The binder covers a mixed surface on a helix-turn-helix transcriptional regulator from Chloroflexota: hydrophobic side chains from helices and strands lie beside a loop rich in charged residues. Every structure and binding effect described here is a computational prediction, not a measurement.

Target sequence: MILKNRLAELMAEYGRKTGNRLTQDDLSQETKVAQSTISAYVTNKVRRYDARIVETFLEFFGCNVTEFFVLDEGIAEDRQDEENGHRPQRVSQGQNA

Starting minibinder, 93 residues: SDDDDDEEILRLLRKQMLILLKIIKNNLDDDDDDDDDDDDDDDDDDNIKWFIKKFQELVEEYKKRAKKEEAQEKVQRYEKIFLDYVEKLMKKR

The predicted pose of the binder on its target:
């Protein structure tokens, strides 16, 4: 399990919701967090999370800490999605079998 | 079932506990690149307190989401487990 943040995903969701892409420079201007810090978050190179910086991002995106951090292996999680997508050709009980 | 729903809540909270413990552990690591150590007791304590508060808030939220009283009690026990771990991490300093 690898600790990662979801800043990149939150930025993408924000862009989708607003119709305008949110760049790292845009976020830096809006939050007053240095762009180099935002890049380190986006690339998951942060070793020590500063609560002030994290809180700033939570406030900007309107989310809480459960939406900001994940434990992930990445590829293993994707494989579970593929399995679910593949396959039940089973009879569905829900309708009238 | 209610049991399956409550087990998912417990699984999610356990993940958040592990996340927040890793964050706190990393704050307590002896990295030598922390240039602001002049008053580092204050900065580290505030940082750690904020993350502790976030987990305590999650405990209260997930306790409300749990459907069975047994699951609510288990959720509440995660707060004690978390605080015991934080105490151990702080004593290693």
């Amino acid at each position: 399990m690898i600790l990662k943040n979801r800043l990149a995903e939150l930025m993408a969701e924000y862009g989708r919701k607003t119709g305008n892409r949110l760049t790292q420079d845009d976020l830096s201007q809006e939050t007053k967090v240095a762009q180099s810090t935002i890049s380190a978050y986006v690339t998951n190179k942060v070793r020590r999370y500063d609560a002030r910086i994290v809180e700033t991002f939570l406030e900007f995106f309107g989310c809480n800490v459960t939406e900001f951090f994940v434990l992930d292996e990445g590829i293993a999680e994707d494989r579970q999605d593929e399995e679910n997508g593949h396959r039940p050709q089973r009879v569905s009980q829900g309708q009238n079998a | 079932s209610d049991d399956d729903d409550d087990e998912e809540i417990l699984r999610l909270l356990r993940k958040q506990m592990l996340i927040l413990l890793k964050i706190i552990k990393n704050n307590l690591d002896d990295d030598d690149d922390d240039d602001d150590d002049d008053d580092d007791d204050d900065d580290d304590d505030d940082n750690i307190k904020w993350f502790i508060k976030k987990f305590q808030e999650l405990v209260e939220e997930y306790k409300k989401r749990a459907k069975k009283e047994e699951a609510q009690e288990k959720v509440q026990r995660y707060e004690k487990i978390f605080l015991d771990y934080v105490e151990k991490l702080m004593k290693k300093r």

In the starting design, I19 and I23 of binder helix 1 rest on a patch formed by target L3, Y49 and F69 to L71. An acidic binder loop follows, near target R47 and R48, and helix 2 brings N47, W50 and F51 against target A51. Changes always refer to the binder, and each mutant is made from and compared with the baseline, the best design so far.

Do L20V, N26D and N47K affect how the binder binds the target?

Result: They seem to: predicted binding weakens greatly. In the baseline, binder N26 hydrogen-bonds to the backbone of target R47, binder N47 does likewise with target Y49 and A51, and binder L20 only grazes target V65. The mutant cannot be placed reliably on the target. Charged replacements may suit those backbone sites poorly, but no single change can be blamed.

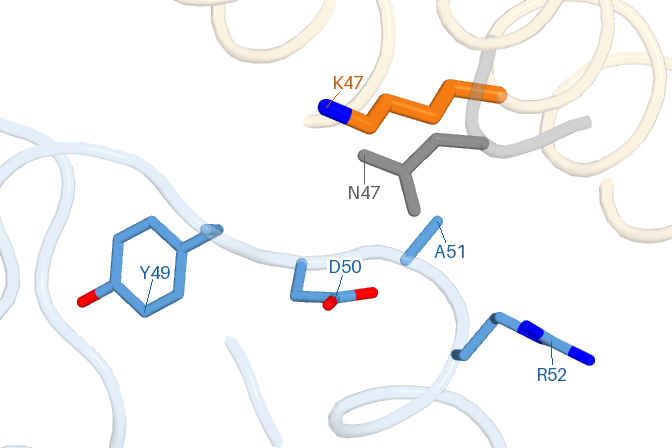
N47K beside target Y49, D50, A51 and R52, with the old side chain gray, the new one orange and target residues blue. The close-ups each come from a single predicted structure, whose polar contacts are dashed; the text follows the consensus of the predictions, so the two can differ.

What do K15E, I19F and N26D do to the interaction with the target?

Result: They are predicted to loosen it severely. Binder F19 keeps target L3, F69 and L71 but loses V70, so the ring may fit less well than isoleucine. Binder D26 loses the hydrogen bond to the target R47 backbone, perhaps because aspartate lacks asparagine's donor group. Binder position 15 brushes target L71 either way.

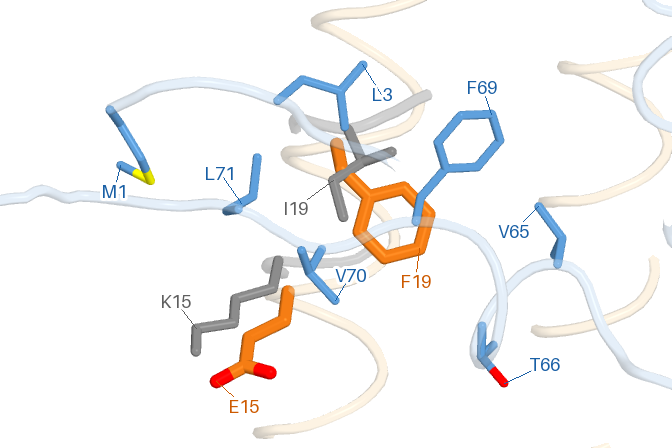
I19F and K15E with target residues including L3, F69, V70 and L71.

After I23R, D31N and D34E, how well does this binder bind?

Result: Probably far less well than before. Binder I23 normally sits against target Y49 and F69, while binder D31 and D34 form salt bridges with target R47 and R48. The mutant has no dependable modelled position. Burying arginine between aromatic rings is a plausible cost, as is removing the charge of D31.

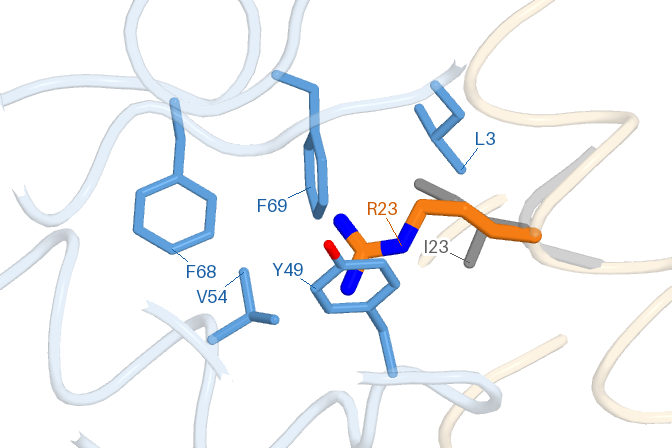
I23R, overlaid on the earlier pose, among target L3, Y49, V54, F68 and F69.

Do I19V, N26S and D43N make a difference to binding?

Result: They don't appear to: predicted binding is about the same, and the baseline stays. The smaller binder V19 holds target F69 and L71 but gives up L3 and V70. Binder S26 preserves the bond to the target R47 backbone, which fits the idea that a donor is useful there. Binder position 43 trades a glancing contact with target R52 for one with R48.

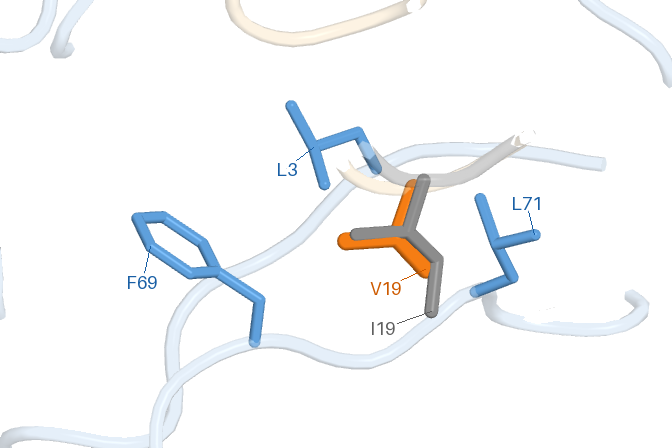
I19V near target L3, F69 and L71, with the old binder overlaid on the new pose.

What do Q16N, L20T and L58I do to the interaction?

Result: Nothing notable; the modelled interaction holds, and the changes are not kept. Binder N16 still rests on target T66, while binder T20 and I58 make no lasting contact. Binder F51 picks up target V54. The edge of the interface near target V65 and T66 seems forgiving of modest changes.

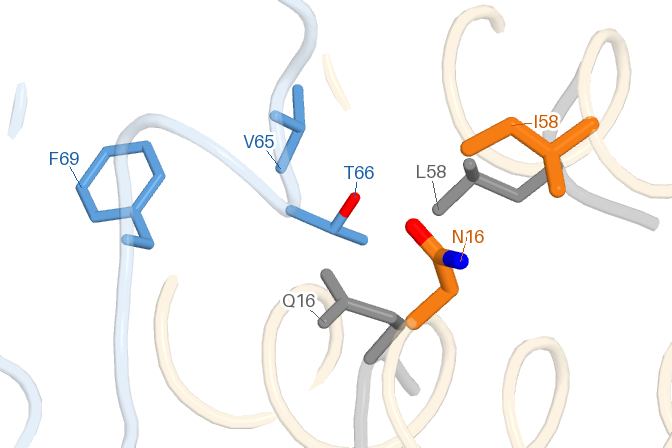
Q16N and L58I beside target V65, T66 and F69.

After I23L, D43E and W50F, how well does the binder bind?

Result: Probably less well than before. Binder W50 spans target A51, V54, E55 and L58, whereas F50 reaches only A51 and E55. Binder L23 keeps isoleucine's partners and adds target L3, and binder E43 loses a faint contact with target R52. The smaller ring at position 50 may explain the decline, although binder N27 and N47 also each lose a hydrogen bond.

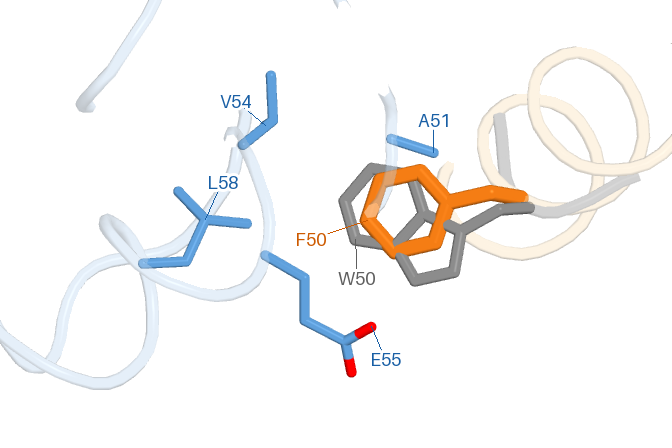
W50F against target A51, V54, E55 and L58.

Do K22F, I23T and N47Y affect binding?

Result: They seem to: predicted binding falls sharply. In the baseline, binder K22 lies on target L3, binder I23 on target Y49 and F69, and binder N47 against the target backbone around A51. No trustworthy arrangement emerges for the mutant. Threonine may be too small and polar for the aromatic patch, and tyrosine too long for the backbone site.

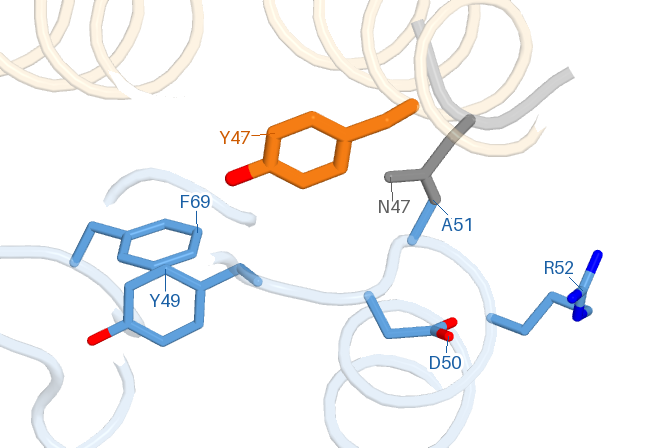
N47Y with target Y49, D50, A51, R52 and F69.

What do K15Q, L18K and D39F do to the interaction with the target?

Result: They are predicted to tighten it, and this mutant becomes the baseline. Binder K18 leans on target L71 as leucine did, presumably through its hydrocarbon stem, and binder Q15 still skims that residue. Binder F39 lightly touches target R48, where aspartate had no stable contact, while binder N27 loses its backbone bond to R48. These contacts do not readily explain the gain.

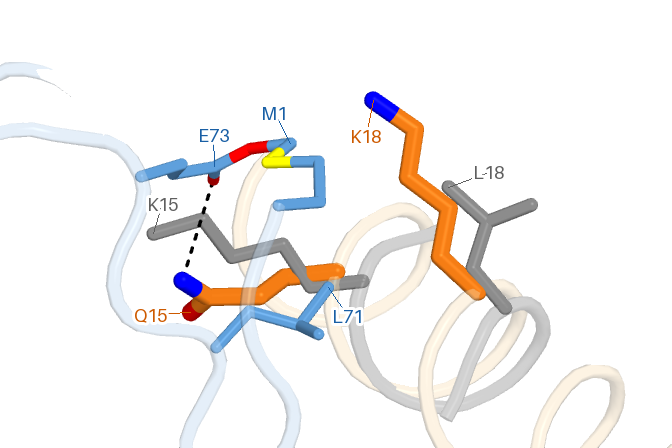
L18K and K15Q near target M1, L71 and E73.

After L20K, W50H and Y62S, how well does this binder bind?

Result: Probably much less well than before. Binder L20 and Y62 only graze target V65 and T66, but binder W50 covers a largely hydrophobic stretch of target helix. Histidine is smaller and more polar, so it may cover that surface poorly. With no reliable model of the complex, the other two changes remain possible causes.

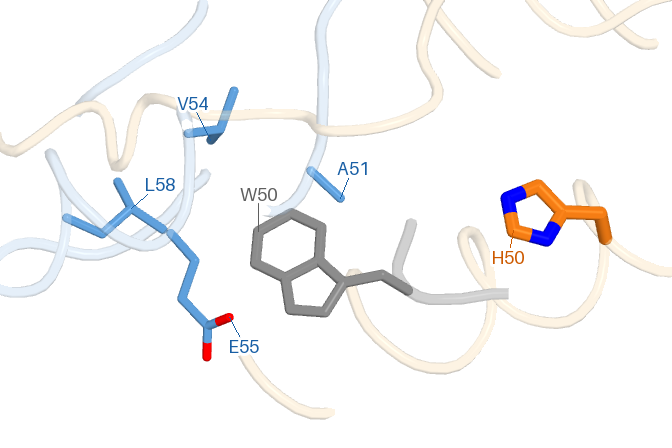
W50H, overlaid on the earlier pose, beside target A51, V54, E55 and L58.

Do K25R, N27L and D36Y affect how the binder binds?

Result: They seem to: predicted binding improves, and all three are carried forward. Binder D36 had no lasting contact, but Y36 lies against target T37 and V46 and hydrogen-bonds to the R48 backbone. Binder L27 rests on target R48 and restores the backbone bond to it, while binder R25 stays out of contact. The binder shifts, bringing its F39 onto target D50. Tyrosine's ability both to pack and to hydrogen-bond plausibly helps, though its share is not isolated.

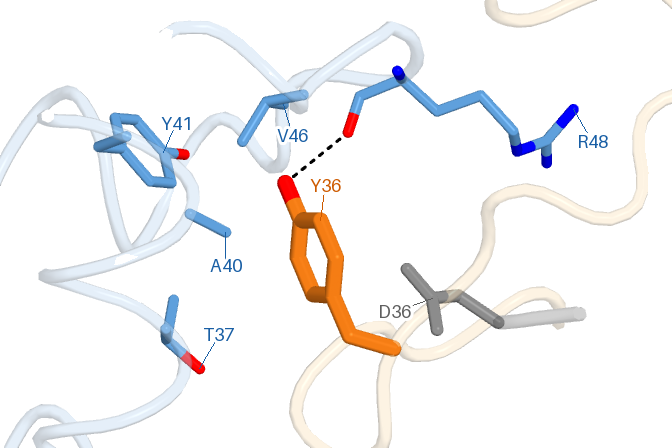
D36Y among target T37, A40, Y41, V46 and R48, with the old binder overlaid on the new pose.

What do I23L, D32E and F51N do to the interaction?

Result: They loosen it greatly in the prediction. Binder F51 sits on target A51 and F69, and the small, polar N51 holds neither. Binder E32 loses aspartate's salt bridge to target R47, while binder L23 keeps the same partners as the pose shifts. The lost ring and salt bridge are likely costs, though I23L cannot be cleared, since both mutants carrying it fare worse.

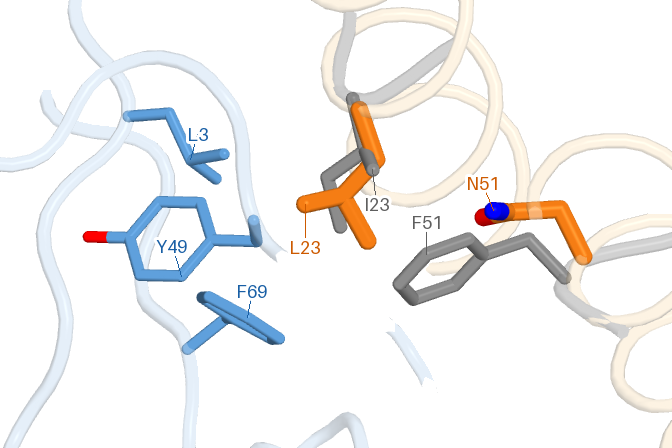
I23L and F51N near target L3, Y49 and F69, with the old binder overlaid on the new pose.

After M17R, N47H and Q76L, how well does the binder bind?

Result: Probably better than before, so this becomes the baseline. Binder H47 keeps the hydrogen bond to the target A51 backbone and adds packing against D50 and A51. A compact ring that can still hydrogen-bond may suit this site better than lysine or tyrosine. Binder D29 also gains a salt bridge to target R47, and binder D38 meets target T37. Binder R17 and L76 make no steady contact but could act indirectly.

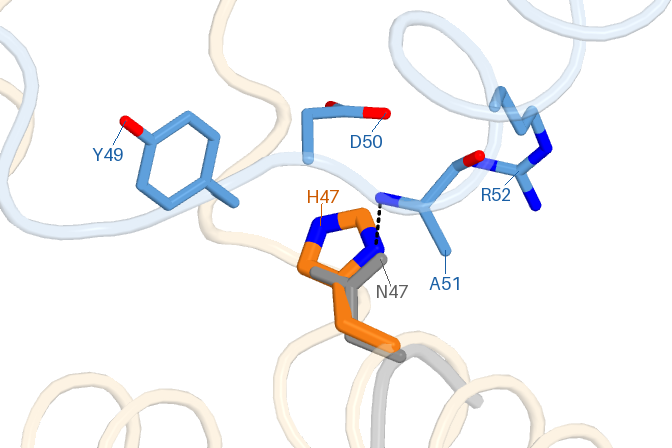
N47H beside target Y49, D50, A51 and R52.

Do Q16H, N26D and F39L make a difference to binding?

Result: They seem to: computed binding becomes far weaker. Binder F39 stretches across target R48, Y49 and D50, whereas L39 merely brushes D50. Binder D26 loses the hydrogen bonds to target R47, and in the shifted pose binder D29 loses its salt bridge to that arginine. Binder H16 keeps target T66. Every mutant with N26D fares badly, though always alongside other changes.

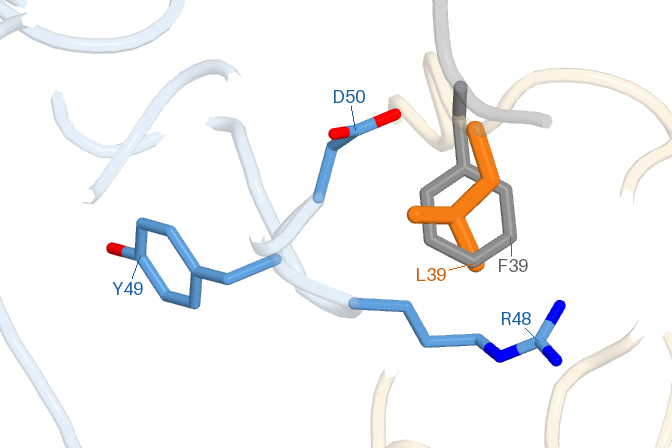
F39L with target R48, Y49 and D50, the old binder overlaid on the new pose.

What do I19V, D46S and K54R do to the interaction with the target?

Result: They are expected to loosen it greatly. Binder V19 retains target F69 but loses V70 and L71, and binder R54 only skims target V65, where lysine rested. Binder position 46 has no stable contact either way. The pose shifts, and binder N26 and D29 lose contacts with target R47. I19V was tolerated earlier, so its companions or the altered baseline may account for the difference.

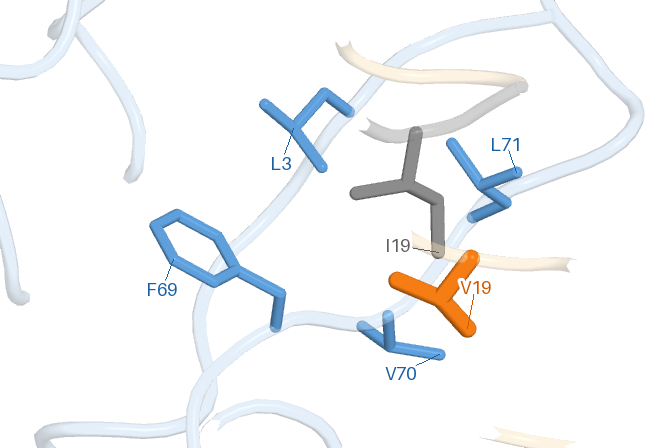
I19V against target L3, F69, V70 and L71.

After K18R, D38E and D40Q, how well does this binder bind?

Result: Probably far less well than before. In the baseline, binder D38 hydrogen-bonds to target T37 and the A34 backbone. Binder D40 forms a salt bridge with target R52 and a backbone bond to D50, and binder K18 rests on target L71. The mutant's placement is uncertain. Glutamine removes the charge facing R52, and glutamate may be too long for the bonds that aspartate makes.

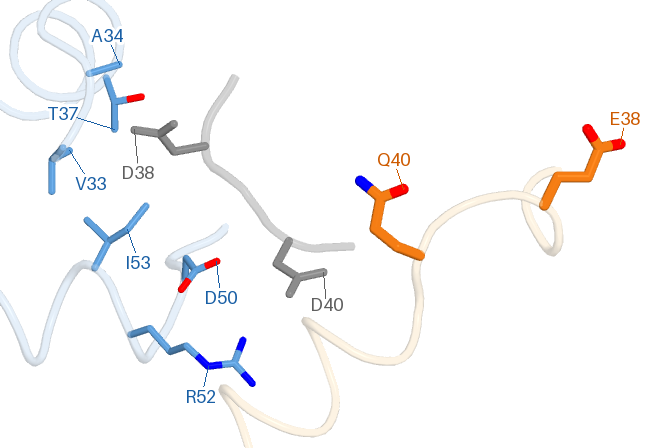
D38E and D40Q, overlaid on the earlier pose, near target A34, T37, D50 and R52.

Do I19R, D29Y and F51Y affect how the binder binds the target?

Result: They seem to: predicted binding weakens drastically, and the baseline stands. No convincing complex emerges, so the reasons are inferred from the old contacts. Binder R19 would bring a charge onto target F69, V70 and L71. Binder Y29 cannot form the salt bridge to target R47, and binder Y51 adds a hydroxyl among target Y49, A51 and F69.

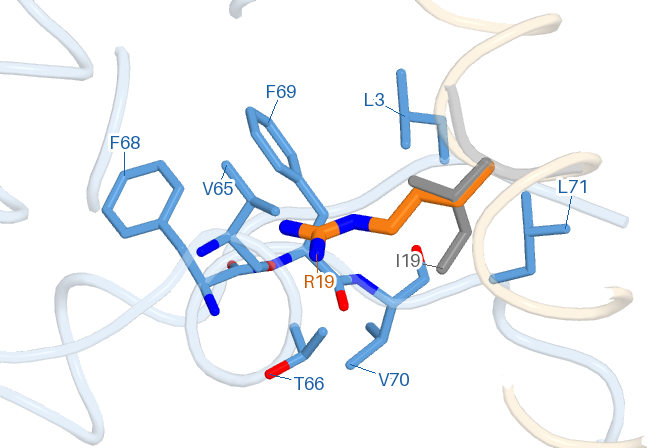
I19R, overlaid on the earlier pose, with target residues including L3, F69, V70 and L71.

The best design overall carries K15Q, M17R, L18K, K25R, N27L, D36Y, D39F, N47H and Q76L. It is predicted to bind far better than the start, with a confidently modelled interface.

Final sequence: SDDDDDEEILRLLRQQRKILLKIIRNLLDDDDDDDYDDFDDDDDDDHIKWFIKKFQELVEEYKKRAKKEEAQEKVLRYEKIFLDYVEKLMKKR

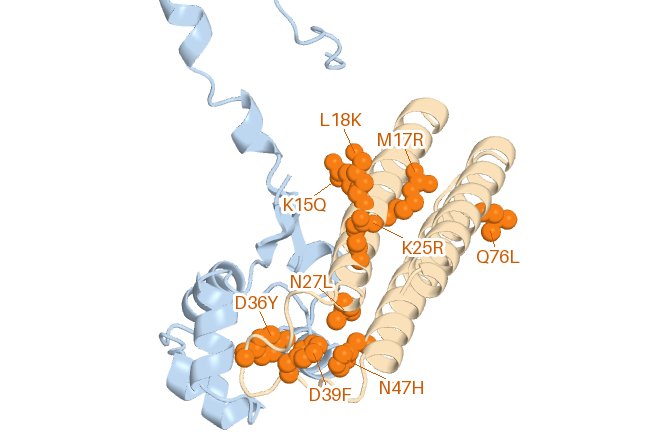
The whole final complex, with the target pale blue, the binder pale orange and side chains that differ from the start as orange spheres.

The predictions favor a hydrophobic center: isoleucines at binder positions 19 and 23 on the patch around target F69, phenylalanine at 51 beside them, and tryptophan at 50 across the target helix from A51 to L58. Along the target's exposed backbone, they favor compact hydrogen-bond donors, namely asparagine or serine at binder position 26 and histidine or asparagine at 47. In the binder loop, they favor the rings of Y36 and F39, together with aspartates at 29, 32 and 40 facing target R47 and R52, and at 38 facing target T37.

Because the changes come in groups, each preference is an inference. Still, the predictions argue against putting charged or polar side chains into the hydrophobic center, shrinking the aromatic residues at binder positions 39, 50 and 51, placing aspartate at 26 or lysine or tyrosine at 47, and disturbing the loop aspartates that form salt bridges with the target's arginines.